The target is a BON domain-containing protein from Polaromonas, and the sequence used here may be only one domain of it. The binder is a small helical protein. Every structure below is a computed model, and every reported effect on binding comes from scoring an interface computationally, not from an experiment.

Target sequence: MPHGSAKQLEEEIAAATDHVLEWIVGIPRRQVQYSINNGWVTLTGRVGLHYKRLHAQEVVAKISGVKGVTNLIDVQPDKAVLS

Starting design: NELLRRLERELERERVKLERKRLFAPLGFEFHGLERKYASKSPRIRKVSEFIKREMKRLNEEVEREDVDAEKVIEEAKRVIARFKELIAELERQ

Predicted starting complex, target first:
Amino acid sequence: MPHGSAKQLEEEIAAATDHVLEWIVGIPRRQVQYSINNGWVTLTGRVGLHYKRLHAQEVVAKISGVKGVTNLIDVQPDKAVLS
Amino acid sequence: NELLRRLERELERERVKLERKRLFAPLGFEFHGLERKYASKSPRIRKVSEFIKREMKRLNEEVEREDVDAEKVIEEAKRVIARFKELIAELERQ
């Protein structure tokens, strides 16, 4: 009995994650990366503001099929913010 | 203390940006759902969806700007989605 392809589900989650990060959160594709394992999405990379890290996790968690999110995005503030 | 006041202002600015993004996000998901459902079914709908996506991306970037009326941006995004739905319906009748 075929259960739905786990690979197909992960490809759908990946496509949604790409769209969500790029245009809902507004993070360029090269700034944040992800991996998906059995519906669990791990986010890595860098953003300049803490709210973007939080927002990325919130939005990805709402994608259909996502069971959970591990947020490893690093927050590295702009020099202008720190002065 | 001047340093403390600077930190408080920065935290408030981040709080406002997050709230604006939270208001925008449901619209982003609504557009994504429409795109996922319809764009693969028709090259014409896919072409329209690419145009609408560019408009939604612009509005998403605009909504976090401190000098912009977030309510106006949200209302414009709602109109963009409504227009997309109308175009989908028109193209499906053809």
């Amino acid at each position: 009995m075929p259960h739905g392809s786990a690979k197909q589900l992960e490809e759908e989650i990946a496509a949604a994650t790409d769209h969500v990060l790029e245009w809902i959160v507004g993070i360029p594709r090269r700034q944040v990366q992800y991996s998906i394992n059995n519906g669990w999405v791990t986010l890595t990379g860098r953003v300049g503001l803490h709210y973007k890290r939080l927002h990325a996790q919130e939005v990805v968690a709402k994608i259909s099929g996502v069971k959970g999110v591990t947020n490893l995005i690093d927050v590295q503030p702009d020099k202008a913010v720190l002065s | 203390n001047e340093l403390l006041r600077r930190l408080e202002r920065e935290l408030e600015r981040e709080r406002v940006k997050l709230e604006r993004k939270r208001l925008f996000a449901p619209l982003g998901f609504e557009f994504h759902g429409l795109e996922r459902k319809y764009a693969s079914k028709s090259p014409r709908i896919r072409k329209v969806s690419e145009f609408i996506k560019r408009e939604m991306k612009r509005l998403n970037e605009e909504v976090e700007r401190e000098d912009v009326d977030a309510e106006k941006v949200i209302e414009e995004a709602k109109r963009v989605i409504a227009r997309f739905k109308e175009l989908i319906a028109e193209l499906e009748r053809q």

In the starting model, two binder helices lie against the target. Along helix 1, E10 rests on the target's V81, E14 and K17 meet the stretch around Y51, L18 and K21 reach H55, and R22 forms a salt bridge with E58. Further along, F29 sits among V20, I24, V59 and K62, while F31 touches W23 and H32 lies on A16 and H19. Helix 2 adds M56 and K57 against W23, with K57 also pairing with the target's E22. N60 hydrogen-bonds to the backbone of W23 and I24, and E64 to Y51. The target therefore offers greasy patches, exposed aromatic rings and a few charges. Each variant below is compared with the parent sequence, meaning the best design so far.

### Variant 1: E14A

In silico, the E14A variant's affinity declined relative to the parent sequence, which was kept. E14, on helix 1, had lain against the target's L49, H50 and Y51, and its side chain hydrogen-bonded to the backbone of Y51. Alanine's short, nonpolar side chain cannot make that hydrogen bond, which may explain the loss. The model did not settle on a trustworthy placement for this variant, so its new contacts are unknown.

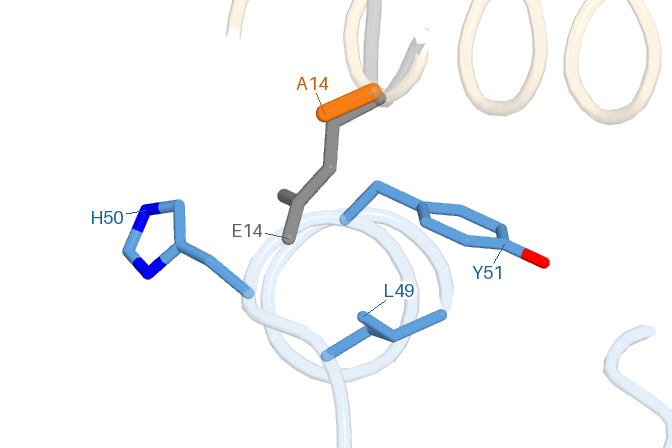
E14A laid onto the earlier design's pose, with the old side chain in gray, the new one in orange and the target's L49, H50 and Y51 in blue. Only one of the repeated predictions is pictured each time, with dashes for its possible hydrogen bonds; only those that persist from model to model count as bonds in the text.

### Variant 2: L18Y/E64Y

Scoring L18Y/E64Y suggested poorer binding to the target, so the parent sequence stood. L18, on helix 1, had packed against the target's H55; E64, on helix 2, had hydrogen-bonded to Y51. Both became tyrosine, a bulky aromatic residue. One possible reason is that the extra bulk was hard to fit, but no reliable pose emerged, and the pair cannot show which substitution mattered.

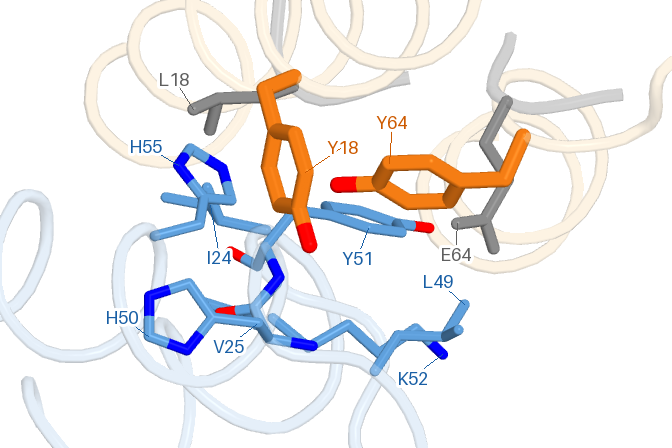
L18Y and E64Y laid onto the earlier design's pose, near the target's Y51 and H55.

### Variant 3: G28S

The binder bearing G28S was predicted to engage the target less tightly than the parent sequence did, and it was not carried forward. G28 sits toward the far end of helix 1 and made only glancing contact with the target's W23 and I24. Serine adds a small polar side chain. With so little contact beforehand and no dependable pose afterward, the contacts do not explain the drop.

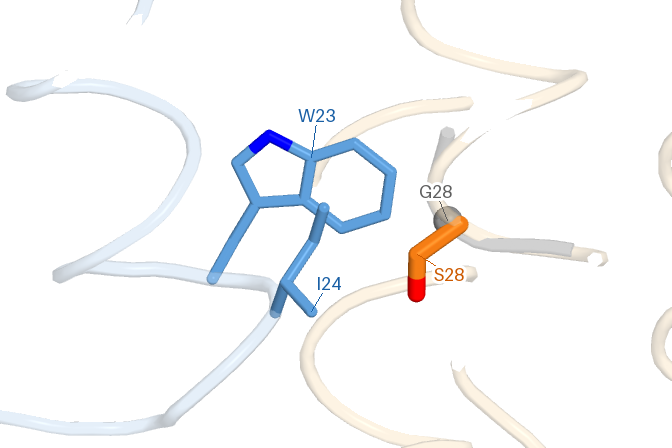
G28S laid onto the earlier design's pose, beside the target's W23 and I24.

### Variant 4: F29L

For the F29L variant, predicted binding to the target improved, and it became the new parent sequence. F29, on helix 1, had spread over the target's V20, I24, V59 and K62. The smaller L29 kept I24 and V59 but gave up the other two. Elsewhere, K21's side chain gained a hydrogen bond to the backbone of I24 while leaving Y51, G28's backbone gained one to H19, and H32 also reached A15. Perhaps the less bulky leucine let the surrounding interface settle better.

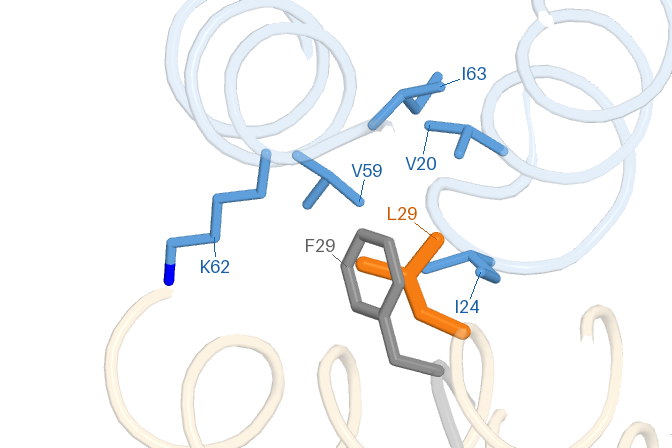
F29L beside the target's V20, I24, V59 and K62.

### Variant 5: K21R

K21R against the parent sequence: much weaker, by prediction. The parent was retained. K21, midway along helix 1, had hydrogen-bonded to the backbone of the target's I24 and packed on H55. Arginine keeps the positive charge but carries a larger head group, so size may be the problem here. The modelled pose was too uncertain to show what became of those contacts.

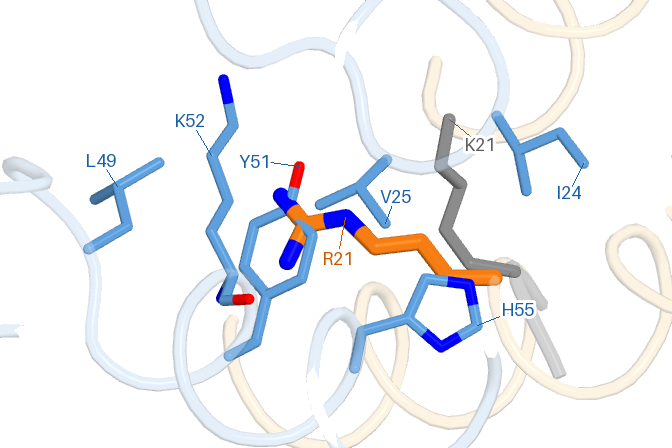
K21R laid onto the earlier design's pose, near the target's I24, Y51 and H55.

### Variant 6: K17Y/K21Q

K17Y/K21Q within the binding region of the binder strongly disfavored predicted binding to the target, leaving the parent sequence in place. K17, on helix 1, had packed on the target's Y51, and K21 had contacted H55 and the backbone of I24. The pair removed two positive charges and put an aromatic ring at position 17. The model gave no reliable pose, and this result alone cannot divide the blame.

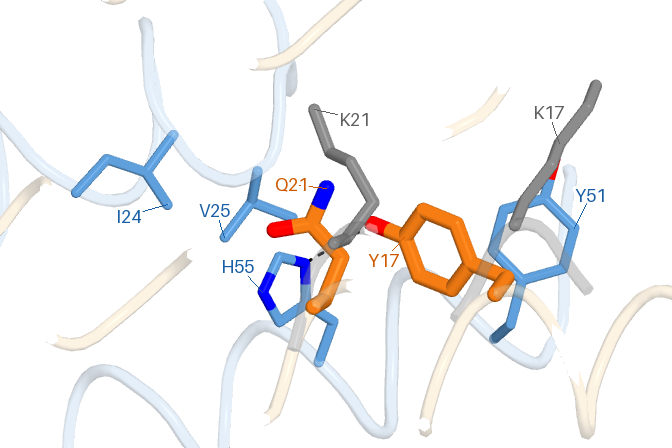
K17Y and K21Q near the target's I24, Y51 and H55.

### Variant 7: R22N

In silico, the R22N variant's affinity fell far below that of the parent sequence, which was kept. R22, on helix 1, had formed a salt bridge with the target's E58. Asparagine is shorter and uncharged, so it cannot replace that pairing, a likely reason for the large loss. The variant's own placement could not be modelled with confidence.

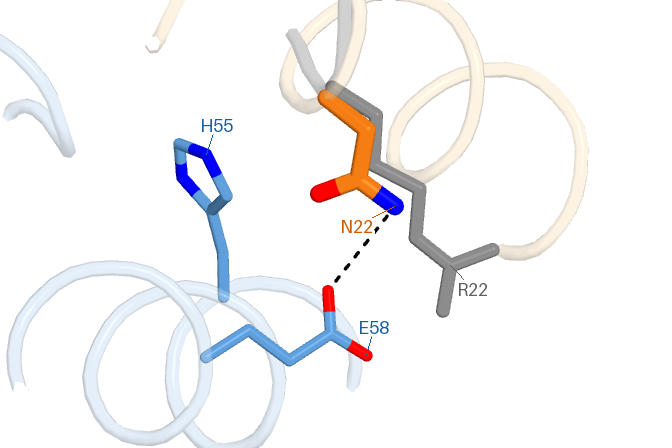
R22N laid onto the earlier design's pose, near the target's H55 and E58.

### Variant 8: E10H/K57R

Scoring E10H/K57R suggested essentially unchanged binding to the target, and the parent sequence was retained. In that parent, E10 near the start of helix 1 had no lasting target contact, while K57 on helix 2 packed on W23. The new H10 rested on V81, but R57 made only slight contact with W23. A small gain may have offset a small loss, though the two effects were not separated.

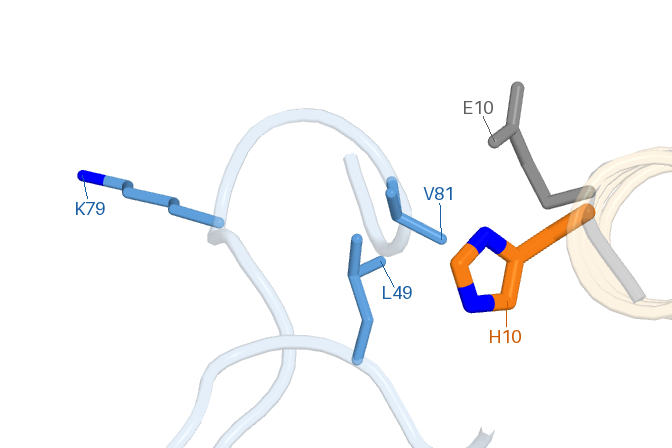
E10H near the target's L49, K79 and V81.

### Variant 9: R22Y

The binder bearing R22Y was predicted to engage the target far less tightly than the parent sequence did, so the parent remained. Here the R22 salt bridge with the target's E58 was exchanged for a large, neutral aromatic side chain. Like asparagine, tyrosine lacks the positive charge needed to pair with E58, which suggests that charge matters at this position. Again, no trustworthy pose was available.

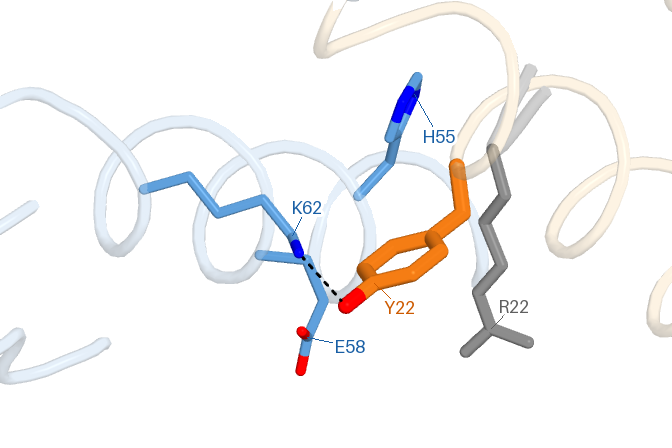
R22Y laid onto the earlier design's pose, near the target's H55, E58 and K62.

### Variant 10: K17V

For the K17V variant, predicted binding to the target improved by a large margin, and it became the new parent sequence. K17 had packed on the target's Y51, and V17 did the same with a smaller, uncharged side chain. On helix 2, K53 began packing on W23 while M56 let go of it. A compact nonpolar residue may suit the face of Y51 better than a charged lysine.

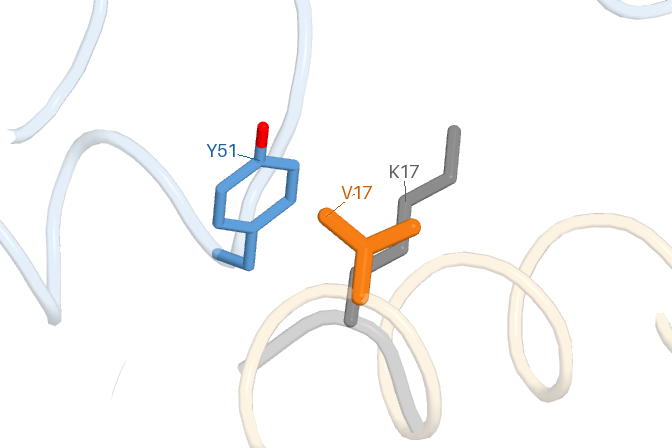
K17V against the target's Y51.

### Variant 11: L18M

L18M against the parent sequence: far weaker, by prediction. The parent stayed. L18 on helix 1 was now packing on both Y51 and H55 of the target. M18 kept both and added L54, so the contacts do not account for the drop. Both side chains are nonpolar, but methionine is longer and more flexible, and that difference may be costly here.

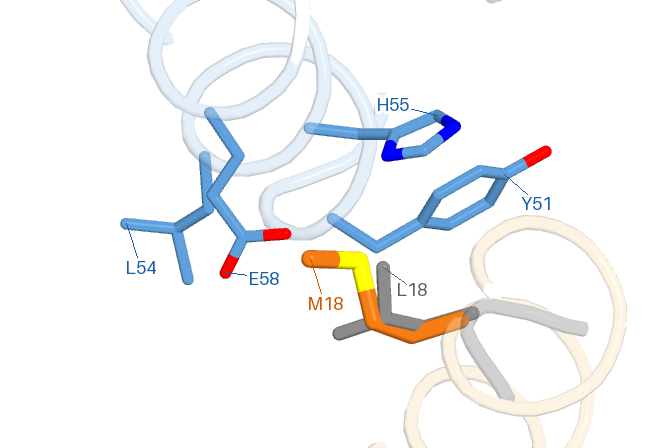
L18M near the target's Y51, L54 and H55.

### Variant 12: H32Y/V63L

H32Y/V63L within the binding region of the binder favored predicted binding to the target, and both substitutions were carried into the new parent sequence. H32, near the end of helix 1, had packed on the target's A15, A16 and H19. Y32 kept A16 and H19, and its side chain gained a hydrogen bond to the backbone of A16. V63, on helix 2, had no steady target contact, and neither did L63. Some contacts disappeared elsewhere: A25 with V59, G28's backbone with H19, and the binder's R36 with the target's E12. The new hydrogen bond may have helped, but the substitutions were never tested apart.

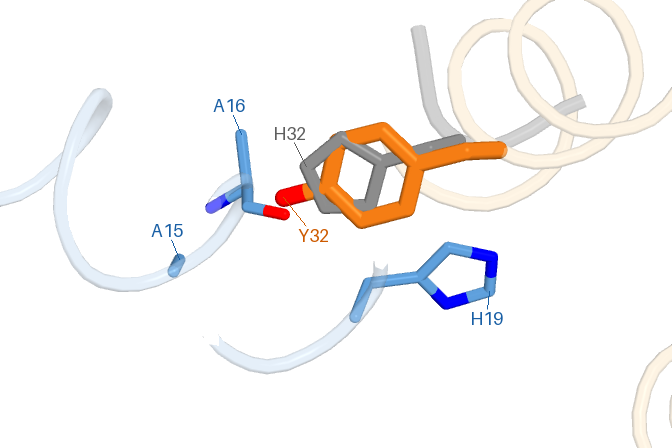
H32Y beside the target's A15, A16 and H19.

### Variant 13: L11D/G28W

In silico, the L11D/G28W variant's affinity declined relative to the parent sequence, which was kept. L11, early in helix 1, had packed on the target's H50; D11 held no steady contact. At the other end of the helix, G28 had only brushed H19 and I24, whereas W28 packed on H19, W23 and I24 and hydrogen-bonded to H19. Replacing a nonpolar leucine with a charged aspartate may have outweighed those gains, but the pair leaves this open.

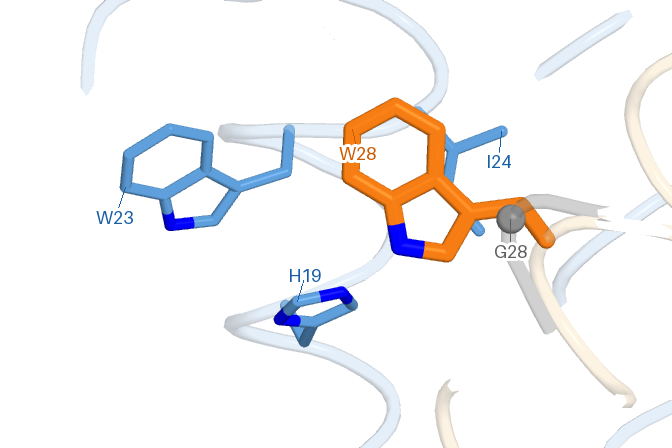
G28W beside the target's H19, W23 and I24.

### Variant 14: E14Q

Scoring E14Q suggested about the same binding to the target, so the parent sequence was not replaced. E14 was packing on the target's L49, H50 and Y51, with side-chain hydrogen bonds to the backbone of H50 and Y51. Q14 lost the packing on H50 but kept both hydrogen bonds. Glutamine is neutral yet still polar, so hydrogen bonding probably matters more here than negative charge.

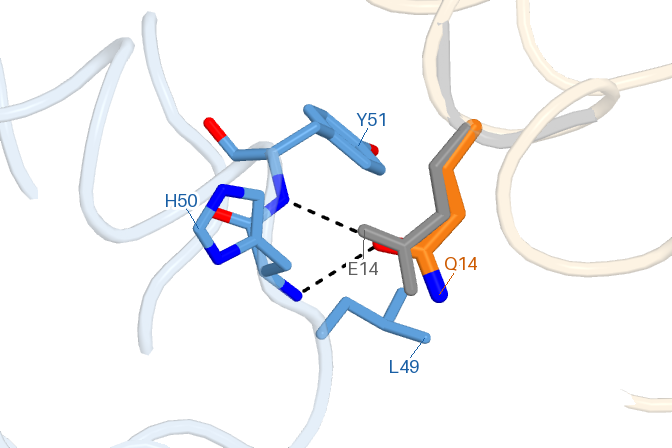
E14Q beside the target's L49, H50 and Y51.

### Variant 15: K21Q

The binder bearing K21Q was predicted to engage the target about as tightly as the parent sequence did, and the parent was retained. K21 had packed on the target's Y51 and H55; Q21 kept only H55. Farther away, the binder's E64 gained a salt bridge with the target's K52, while N60 lost its hydrogen bond to the backbone of W23. Glutamine is no bulkier than lysine, which may be why it was tolerated even without the charge.

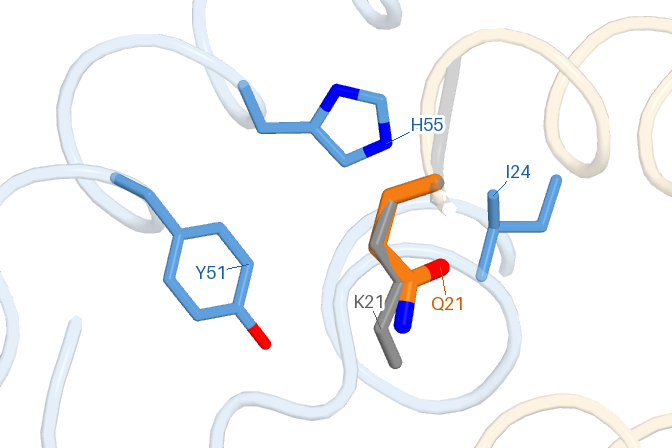
K21Q near the target's I24, Y51 and H55.

### Variant 16: R6K

For the R6K variant, predicted binding to the target persisted nearly unchanged, and the parent sequence stayed. R6, near the start of helix 1, had packed on the target's S83 and hydrogen-bonded to its backbone. K6 lost the packing but kept the hydrogen bond. Both side chains are long and positively charged, so a similar result is plausible.

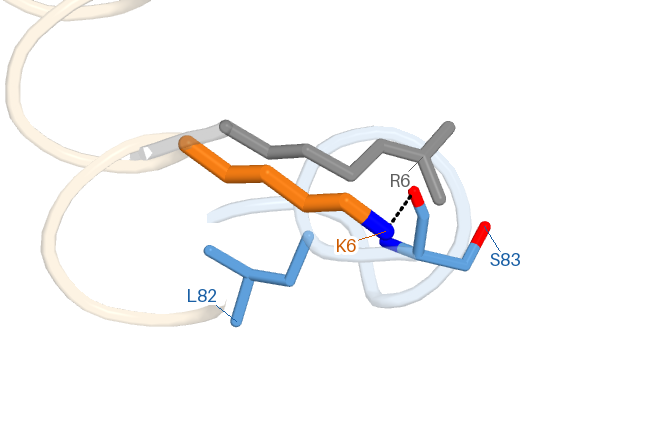
R6K near the target's L82 and S83.

### Variant 17: V17K

V17K against the parent sequence: far weaker, by prediction. The parent was kept. This substitution restored the original lysine at position 17. Both V17 and K17 packed on the target's Y51, so the contact list alone does not explain the gap. It does agree with the earlier gain from K17V, again pointing to a small, uncharged side chain as the better partner for this ring.

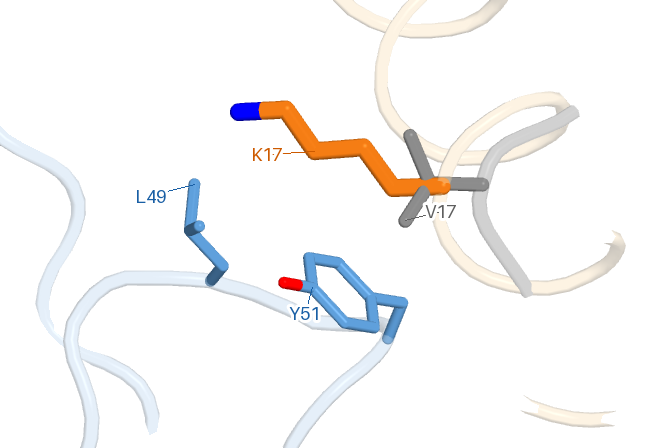
V17K near the target's L49 and Y51.

### Variant 18: R6Y/E64I

R6Y/E64I within the binding region of the binder had a roughly neutral influence on predicted binding to the target, and the parent sequence remained. R6 had contacted the target's S83, but Y6 held no steady contact. On helix 2, both E64 and I64 only grazed Y51. The R6 contact may therefore contribute little, although the paired change could hide opposing effects.

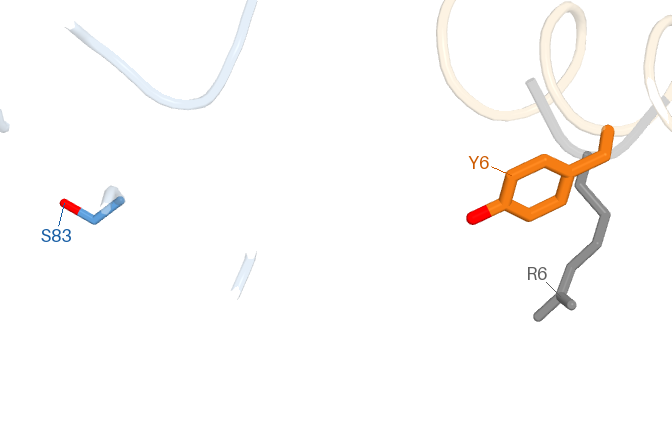
R6Y near the target's S83.

### Variant 19: E64P

In silico, the E64P variant's affinity declined relative to the parent sequence, which was retained. E64 and P64 alike made only marginal contact with the target's Y51. Around W23, F24 and M56 gained packing while K53 lost it. Proline tends to disrupt helices, so the likelier cost lies in helix 2 itself rather than in a lost target contact.

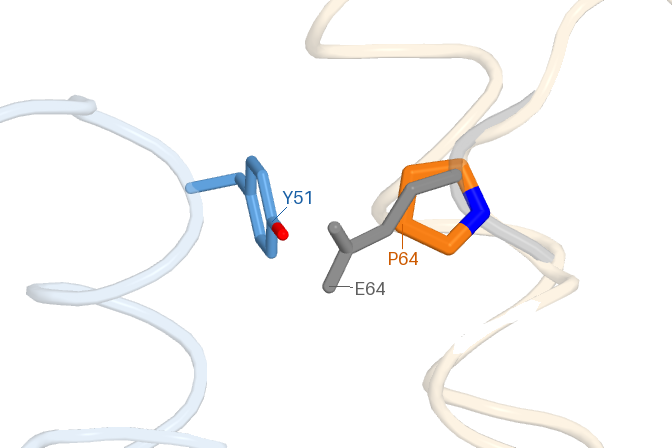
E64P near the target's Y51.

### The final design

The best design overall was the parent sequence established by H32Y/V63L, which also carries F29L and K17V. Its predicted binding was far better than that of the starting design, and its modelled interface is confident.

Final design: NELLRRLERELERERVVLERKRLFAPLGLEFYGLERKYASKSPRIRKVSEFIKREMKRLNEELEREDVDAEKVIEEAKRVIARFKELIAELERQ

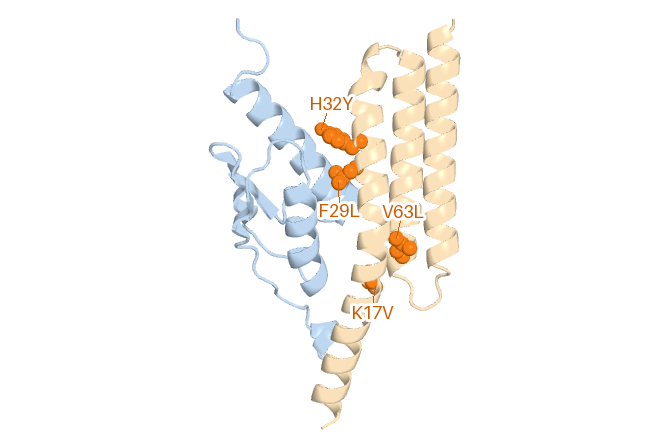
The whole final complex, with the target in pale blue, the binder in pale orange and the side chains that differ from the start shown as orange spheres.

### What this target wants from a binder

The predictions favor a helix 1 that matches the target's surface one patch at a time. Opposite Y51, position 17 wants a small nonpolar side chain: valine was strongly preferred to lysine in both directions. Tyrosine there appeared only in a failed pair. Next to it, position 18 favors leucine; methionine fared far worse despite similar contacts, and tyrosine failed alongside another change.

Position 14 needs a polar side chain that can hydrogen-bond to the backbone around H50 and Y51. Glutamate and glutamine both served, while alanine did not. Position 22 should stay arginine, facing E58, since both neutral replacements were predicted to be very costly. At position 21, lysine and glutamine scored alike in the later parent, but arginine was much worse in an earlier one.

Near I24 and V59, leucine at position 29 was preferred to the bulkier phenylalanine. Tyrosine at position 32 looks promising beside A16 and H19, though its benefit was never separated from that of V63L. Leucine at position 11 packs on H50, and aspartate there is a doubtful choice, with the evidence again coming from a pair. Glycine at position 28 is the safer option, since serine scored worse and tryptophan failed in combination.

On helix 2, K53 and K57 cover W23 while N60 hydrogen-bonds to the backbone of W23 and I24. Position 64 touches little, but proline is best avoided there. Position 6, at the edge, appears forgiving. The broader lesson is that more contacts did not reliably mean better predicted binding: the fit and chemistry of each side chain mattered too.